A tyrosine on a β-strand is the most distinctive residue of this site on allophanate hydrolase subunit 1 from Mycobacterium, offering a broad aromatic face among aliphatic and acidic neighbors. The binder is a 90-residue helical minibinder. All structures here are predicted, and every verdict on binding is computed from them rather than measured.

Target sequence: MSVVSDLIVADTVFDYGDEALLWQFDSSAEVLAATAALRQAALPGVLDIVPAARTVLVKLDGHRYQGVTRHRLRRLQINPRAIETARPTAVSTW

Starting binder: MDDDLEYLEEMKKEAPPELSKAISEFVSAARAVLEKDDDDDDDDDEDKKEQAYNAAKQMKYMAEAAKNGKGKKAAIKELSDDAKYLRKLL

Structure prediction before any mutation:
């Protein structure tokens, strides 16, 4: 069984200091979908969810949330349809 | 809003040289996106400006932590990556 969203989540979550996490993606569409999934999940200890070009910063209410939230993000499933339908805001002219 | 970008400009005055340079590059790119002409009232332009606002808020959080000695390398990398990304939107 292929679980594509688990692979994306499992490999891309990093600690940022001791009170935040940085969740890295390959595209802005994934960032938007992940932001929506995080807001819907309403995880305890999450103070703010801030998207940027390729990352989402997850600001936490203290160090005690860092490990458990990292684990939860690694298991959080992002709806593939949300990624497919997220508005692409980058114009690739490579 | 420019408030996050103004805050970044103040932080760079006291930041180490590598961080200050990365902040300058990001702020320049973000301002360019936010000041871009809306010639055709294009929906993409509004999305691009929203991306710049969101990125500025993230960079403010990351730069604050970096000034306090937490995550400096990651902050420098993200400031540079987002500046490059925003330049591509122009």
């Amino acid at each position: 069984m292929s679980v594509v969203s688990d692979l994306i989540v499992a490999d891309t979550v990093f600690d940022y200091g001791d009170e935040a996490l940085l969740w890295q993606f390959d595209s802005s569409a994934e960032v938007l979908a992940a932001t929506a999934a995080l807001r819907q999940a309403a995880l305890p200890g999450v103070l703010d969810i801030v998207p940027a070009a390729r990352t989402v910063l997850v600001k936490l209410d203290g160090h005690r949330y860092q490990g458990v939230t990292r684990h939860r993000l690694r298991r959080l499933q992002i709806n593939p349809r949300a990624i497919e339908t997220a508005r692409p805001t980058a114009v690739s002219t490579w | 809003m420019d408030d996050d970008l103004e805050y970044l400009e103040e932080m760079k005055k006291e930041a180490p040289p590598e961080l200050s340079k990365a902040i300058s590059e990001f702020v320049s790119a973000a301002r360019a996106v936010l000041e871009k002409d809306d010639d055709d009232d294009d929906d993409d332009d509004e999305d691009k400006k929203e991306q710049a606002y969101n990125a500025a808020k993230q960079m403010k959080y990351m730069a604050e932590a970096a000034k306090n000695g937490k995550g400096k390398k990651a902050a420098i990398k993200e400031l540079s990556d987002d500046a490059k990304y925003l330049r591509k939107l122009l």

The binder's third and fourth helices face the site. Each round changes the best binder so far, called the reference, and compares the variant with it.

## Round 1: M62F

Grafting M62F onto the starting design is predicted to loosen its grip on the target greatly. The binder's Met62, in helix 3, lies against the target's Tyr16 and Leu22 and makes a backbone hydrogen bond with Tyr16. With phenylalanine, the model cannot place the binder reliably. A rigid ring probably does not fit where flexible methionine can bend, and Met62 stays.

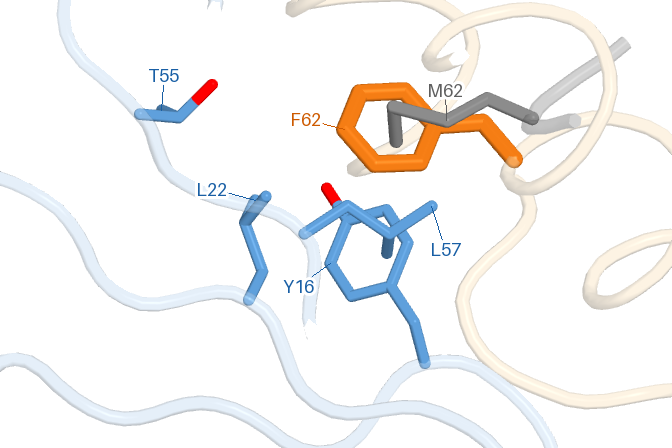
M62F near the target's Tyr16, Leu22, Thr55 and Leu57, with the old side chain gray, the new one orange and target residues blue. These views use one predicted model apiece and draw its polar contacts as dashes; the text goes by what most predictions agree on, which may be fewer bonds.

## Round 2: Q51M

The computed effect of Q51M on binding is neutral. The binder's Gln51, in helix 3, has no lasting contact, whereas methionine reaches the target's Ala52 and Ala53. Covering these small loop residues apparently adds little, so the change is not kept.

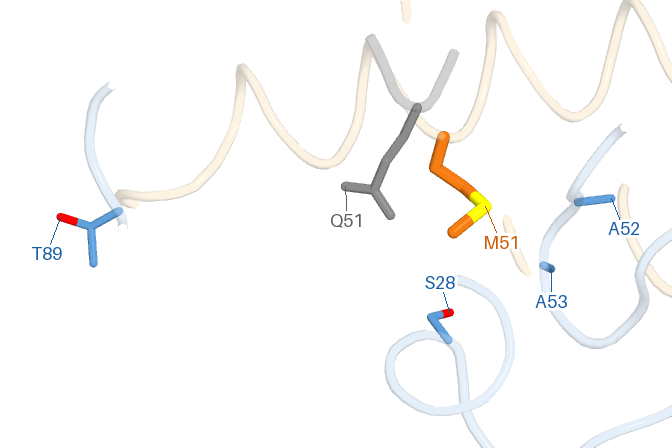
Q51M beside the target's Ser28, Ala52 and Ala53.

## Round 3: E78L

Between E78L and the reference, the predicted advantage goes to the reference. Both glutamate and leucine at this helix 4 position rest on the target's Leu22, so the contacts do not explain the loss. The spot may favor a side chain with a polar tip, and Glu78 remains.

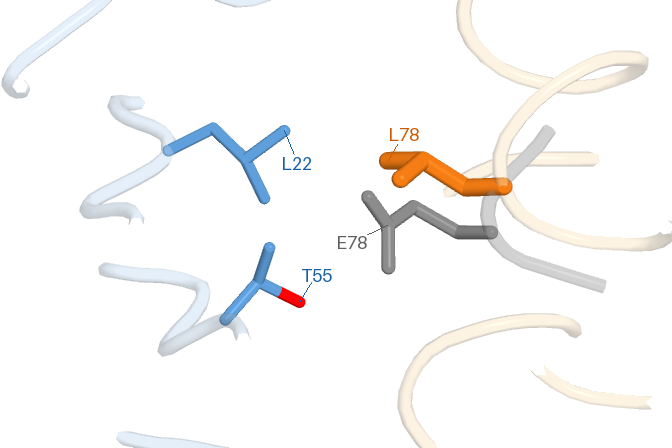
E78L with the target's Leu22 and Thr55.

## Round 4: G71E

G71E is expected to improve binding. The binder's Gly71, in helix 4, only grazes the target's Tyr16. Glutamate lies against Tyr16 and Gly17 and hydrogen-bonds to the Gly17 backbone. Elsewhere, the binder's Ala65 eases off Tyr16 and its Lys70 loses a salt bridge to the target's Asp18. Filling the space beside the tyrosine seems to outweigh these losses, and the variant becomes the reference.

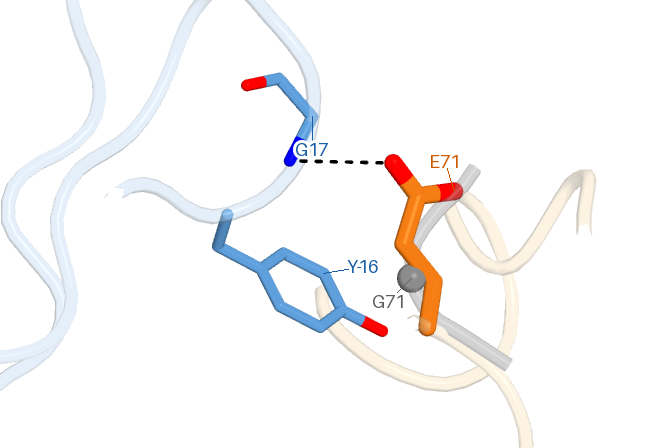
G71E next to the target's Tyr16 and Gly17.

## Round 5: E71K, A75G, D82N, Y85F

Adding E71K, A75G, D82N and Y85F, all in helix 4, loosens the predicted grip. Lys71 keeps the target's Tyr16 but loses Gly17, and Gly75 gives up a faint touch on Tyr16. Asn82 preserves a hydrogen bond to the target's Ala53 backbone. Phe85, lacking a hydroxyl, loses the tyrosine's bond to the target's Ser28, along with its contact with Arg54.

The binder's Ala65 and Lys70 regain their earlier contacts, but its Ala74 leaves Tyr16 and its Glu78 loses a hydrogen bond that the reference makes to the target's Thr55. The lost bonds may explain the result, though no single change can be blamed. The set is dropped.

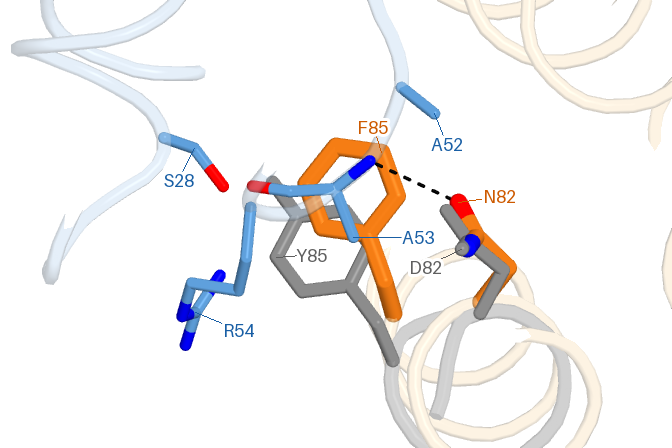
Y85F and D82N near the target's Ser28, Ala53 and Arg54.

## Round 6: A66M

For A66M, the computed call is strongly unfavorable. The binder's Ala66, in the loop between helices 3 and 4, skims the target's Tyr16, while methionine finds no stable partner. The binder's Met62, Glu71 and Glu78 also lose their hydrogen bonds to the target's Tyr16, Gly17 and Thr55. In these surroundings, the larger residue seems to unsettle the neighboring interface. The reference stands.

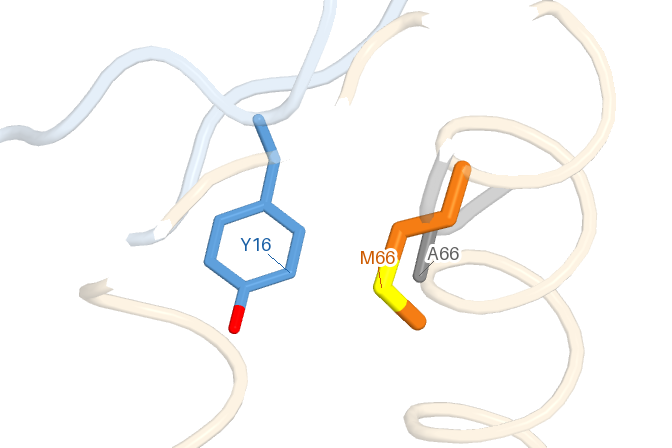
A66M and the target's Tyr16.

## Round 7: D82N

Set against the reference, D82N alone has the predicted advantage. Aspartate and asparagine in helix 4 both hydrogen-bond to the backbone of the target's Ala53, so the contacts show no reason for the gain. A neutral amide may be cheaper to shield from water than a carboxylate. D82N is carried forward, and its presence in round 5 shows how a group can mask a useful change.

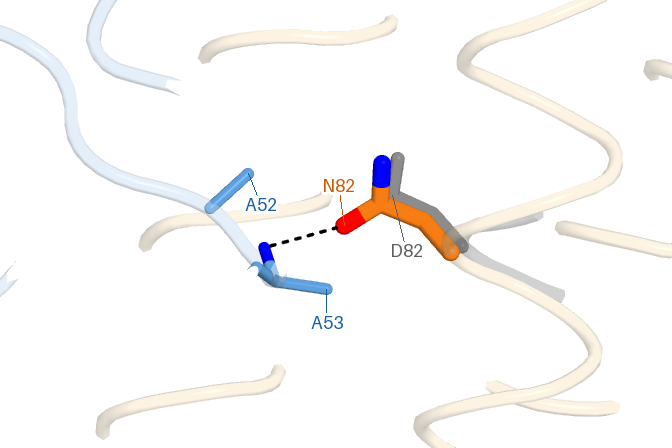
D82N beside the target's Ala52 and Ala53.

## Round 8: A74S

A74S is expected to weaken binding. The binder's Ala74, in helix 4, sits on the target's Tyr16, whereas serine only brushes Tyr16 and Leu22. The binder's Ala65 moves back against the tyrosine without making up the loss. A small polar group probably suits this hydrophobic patch poorly, and the change is discarded.

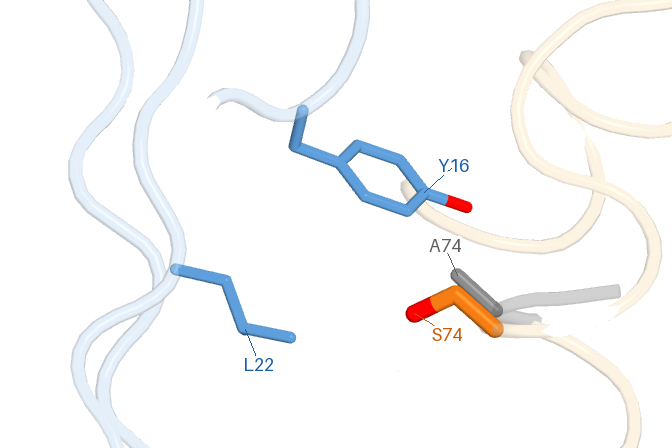
A74S with the target's Tyr16 and Leu22.

## Round 9: N54D, A65G, A66M, A74M

Grafting N54D, A65G, A66M and A74M onto the reference improves its modelled grip. In helix 3, the binder's Asp54 rests on the target's Pro51 as asparagine does. Gly65 and Met66, like the alanines they replace, make only glancing contact with the target's Tyr16. Met74 extends alanine's contact to cover both Tyr16 and Leu22.

That wider coverage is a plausible source of the gain, but it is not tested alone. A66M, so costly in round 6, is tolerated in this company, perhaps because glycine next door frees the loop. All four changes enter the reference.

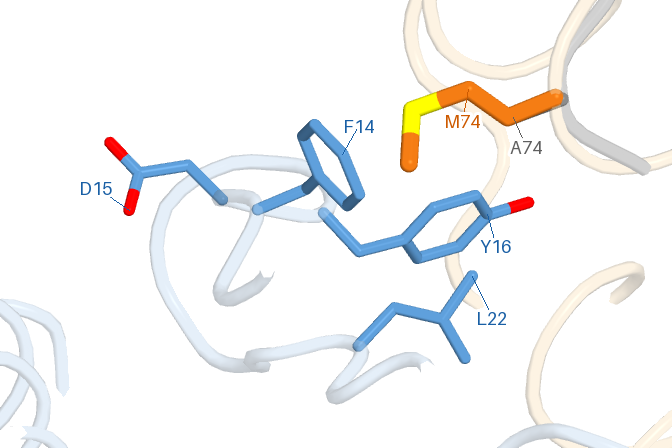
A74M near the target's Phe14, Tyr16 and Leu22.

## Round 10: K67R

K67R is judged neutral for predicted binding. In the reference, the binder's loop residue Lys67 forms a salt bridge with the target's Asp18. Arginine keeps the charge but holds no regular contact. This bridge, probably exposed to water, seems to contribute little. Lysine is retained.

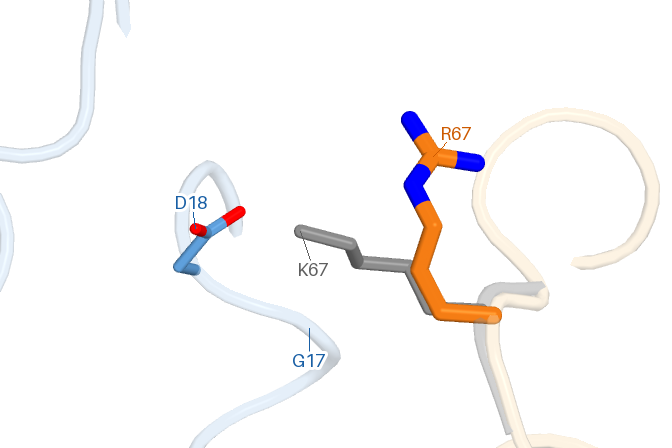
K67R near the target's Gly17 and Asp18.

## Round 11: D47G, K67G, A75E, K77D

Comparing D47G, K67G, A75E and K77D together with the reference, the prediction favors the reference. Binder position 47 stays clear of the target, and position 75 still just reaches its Tyr16. Gly67 loses the bridge to the target's Asp18, and Asp77 loses a slight contact with its Gln24.

Since the bridge looks dispensable in round 10, these contacts explain little. Added negative charge near an acidic site, or glycine destabilizing helix 3, could be responsible. None of the changes is kept.

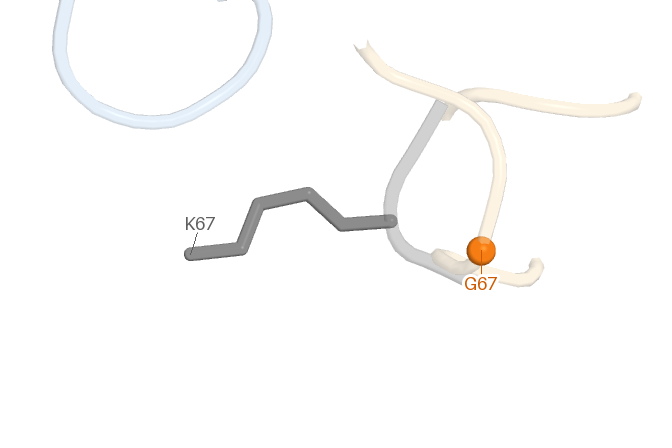
K67G, with the old binder laid onto the new pose and no target residue near enough to draw.

## Round 12: D54Y, M62N, K67Y, M74I

D54Y, M62N, K67Y and M74I together are expected to weaken binding sharply. The binder's Tyr54 keeps the target's Pro51, while Tyr67 loses Asp18. Asn62 still touches and hydrogen-bonds to the target's Tyr16 but no longer reaches Leu22, and branched Ile74 scarcely meets either. The binder's Tyr61 and Glu71 also pack less against the target's Asp48 and Gly17, respectively.

Removing both methionines uncovers much of the hydrophobic patch, a likely cause that this group cannot prove. The reference is unchanged.

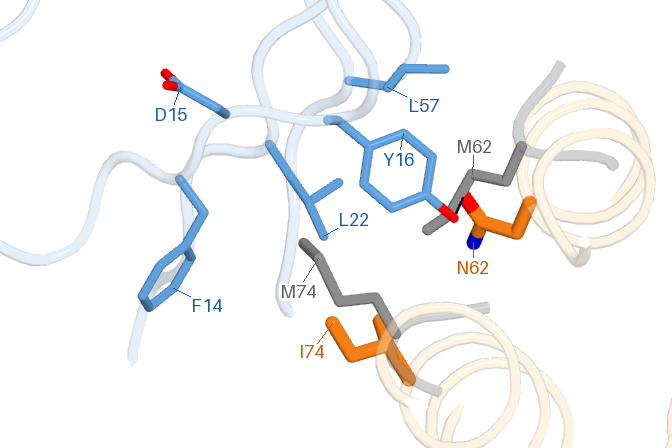
M62N and M74I around the target's Phe14, Tyr16, Leu22 and Leu57.

## Round 13: K57W, Y61V, M66Y, Y85F

Introducing K57W, Y61V, M66Y and Y85F greatly loosens the predicted grip, and no dependable bound arrangement emerges. In the reference, the binder's Lys57 and Tyr61, both in helix 3, make a salt bridge and a hydrogen bond to the target's Asp48. Tyr61 also spans the target's Val50, Leu57 and Lys59.

Valine can supply neither that reach nor the hydroxyl. The set also adds bulk at positions 57 and 66 and removes the group that bonds to the target's Ser28, so the cause remains uncertain. It is rejected.

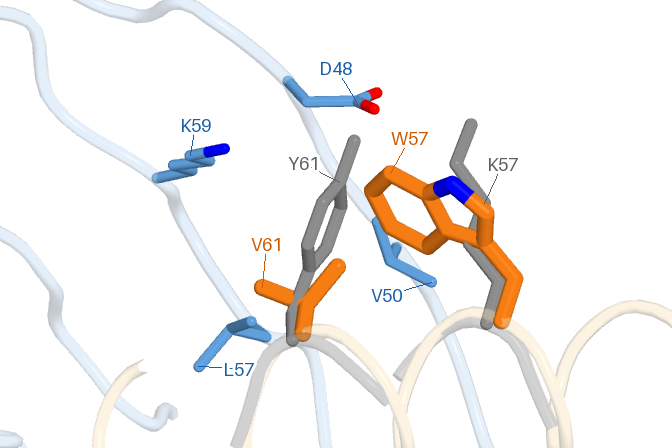
Y61V and K57W, laid onto the earlier design's pose, with the target's Asp48, Val50, Leu57 and Lys59.

## Round 14: D47P, Y61F, E64I, E78P

The computed verdict on D47P, Y61F, E64I and E78P is strongly unfavorable. The binder's Phe61 keeps the target's Leu57 and Lys59 but trades Asp48 and Val50 for Tyr16 and Ala20. Pro78 loses both Leu22 and Thr55 on the target. Pro47 gains a faint touch on the target's Val91, and Ile64 loses one on Lys59.

The binder's Gln58 and Met74 also slip off Val50 and Leu22, respectively, although its Tyr85 settles against Ser28. Proline lacks the backbone NH that sustains a helix, so distortion may compound the lost hydrogen bonds. The reference stays.

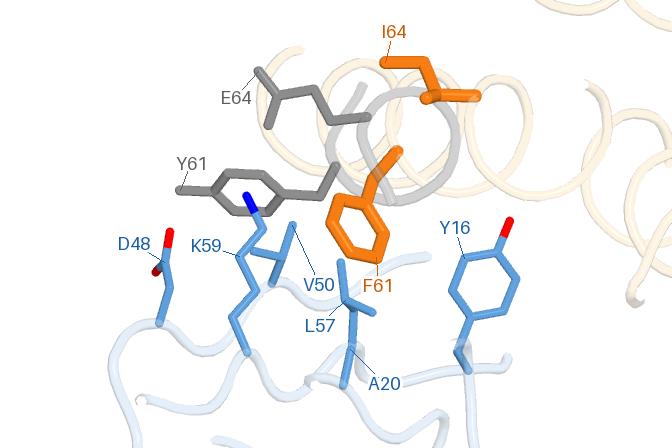
Y61F and E64I near the target's Tyr16, Asp48, Val50, Leu57 and Lys59.

## Round 15: M66V

M66V against the reference is a predicted tie. Both loop residues sit at the fringe of the target's Tyr16, and with valine the binder's Met62 additionally reaches the target's Leu57. The long side chain at position 66 therefore seems unnecessary, but with no clear gain it is kept.

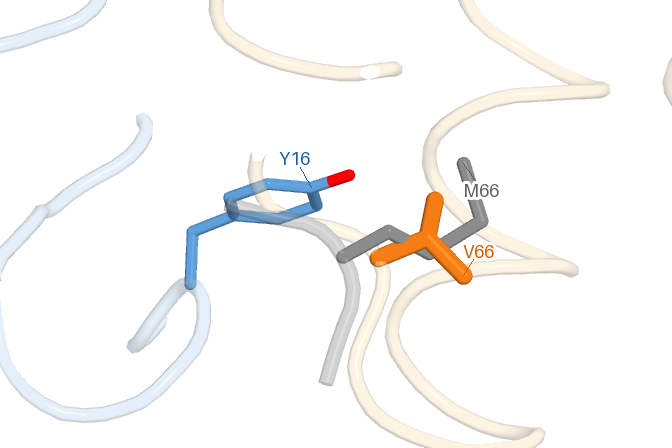
M66V and the target's Tyr16.

## Round 16: E71D

E71D is expected to leave binding about as it is. The shorter aspartate packs less on the target's Gly17 but keeps the bond to its backbone and the contact with Tyr16. The binder's Met74 also picks up the target's Phe14. Either acid appears to serve, and Glu71 remains.

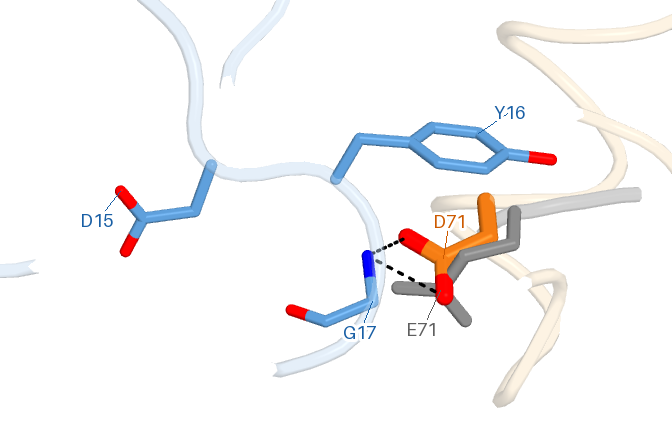
E71D beside the target's Asp15, Tyr16 and Gly17.

## Round 17: G65P, E71Q, A75L, Y85V

Grafting G65P, E71Q, A75L and Y85V onto the reference leaves its modelled grip essentially unchanged. The binder's Pro65 and Leu75 stay marginal to the target's Tyr16. Gln71 covers Tyr16 and Gly17 without the hydrogen bond, and Val85 keeps the target's Ala53 but loses the bond to Ser28. Neither bond seems essential, although changes within a group can offset one another. The set is not adopted.

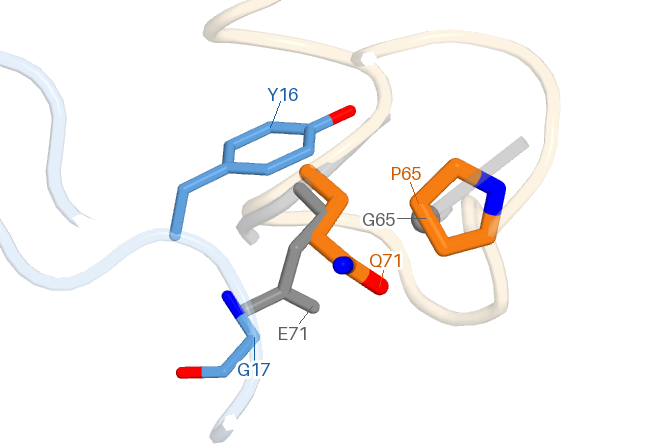
E71Q and G65P with the target's Tyr16 and Gly17.

## Round 18: K57L

For K57L, the computed call is neutral. Leucine gives up the salt bridge to the target's Asp48 but still packs on its Val50, and the binder's Tyr85 draws closer to the target's Ser28. Packing may thus matter more than charge at this position. Lys57 stays.

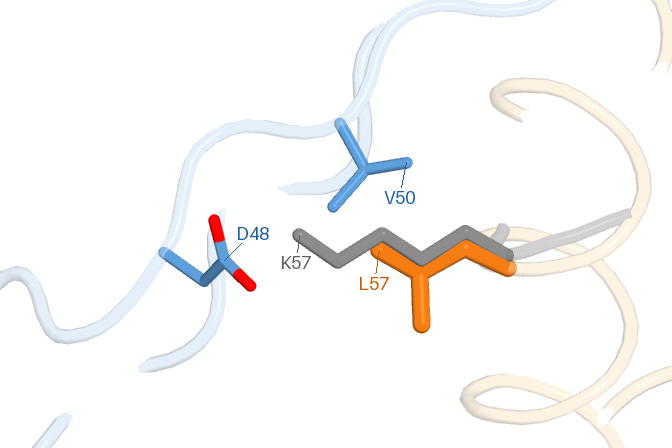
K57L next to the target's Asp48 and Val50.

## What the target wants

The best design is the reference from round 9, carrying N54D, A65G, A66M, G71E, A74M and D82N. It is predicted to bind far better than the starting design, and its interface is modelled with confidence.

Final binder: MDDDLEYLEEMKKEAPPELSKAISEFVSAARAVLEKDDDDDDDDDEDKKEQAYDAAKQMKYMAEGMKNGKEKKMAIKELSDNAKYLRKLL

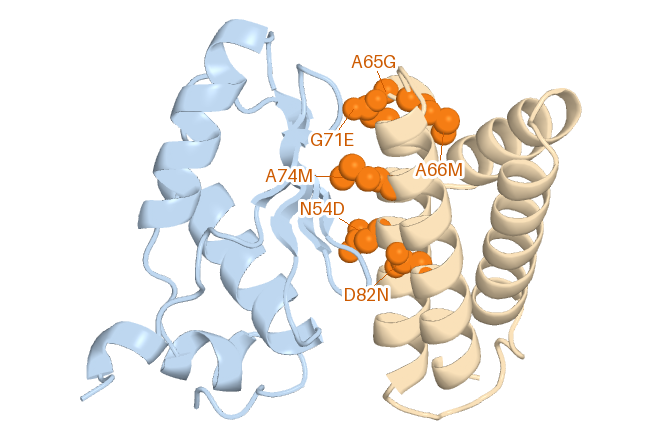
The final complex, with the target pale blue, the binder pale orange and side chains that differ from the start as orange spheres.

The predictions favor flexible hydrophobic cover over the target's Tyr16 and Leu22, supplied here by methionines at binder positions 62 and 74. At position 71 they favor a side chain that lies against Tyr16 and reaches Gly17, with glutamate and aspartate about equal. At 82 they prefer a neutral amide facing the target's Ala53 backbone, and at 78 glutamate, which touches the target's Leu22 and bonds to Thr55.

On helix 3, the binder's Tyr61 bonds to the target's Asp48 while covering the adjacent strands, though it is only ever replaced in groups. The binder's Gln58, never varied, bonds to the target's Val50 backbone and Thr55. The salt bridges from binder positions 57 and 67 appear optional, as do the hydroxyl at 85 and extra packing at 51.

The predictions argue against phenylalanine at 62, serine at 74, leucine at 78, and methionine at 66 without its accompanying changes. Less directly, they discourage shrinking Tyr61, replacing both methionines over the hydrophobic patch, and placing proline within helix 4.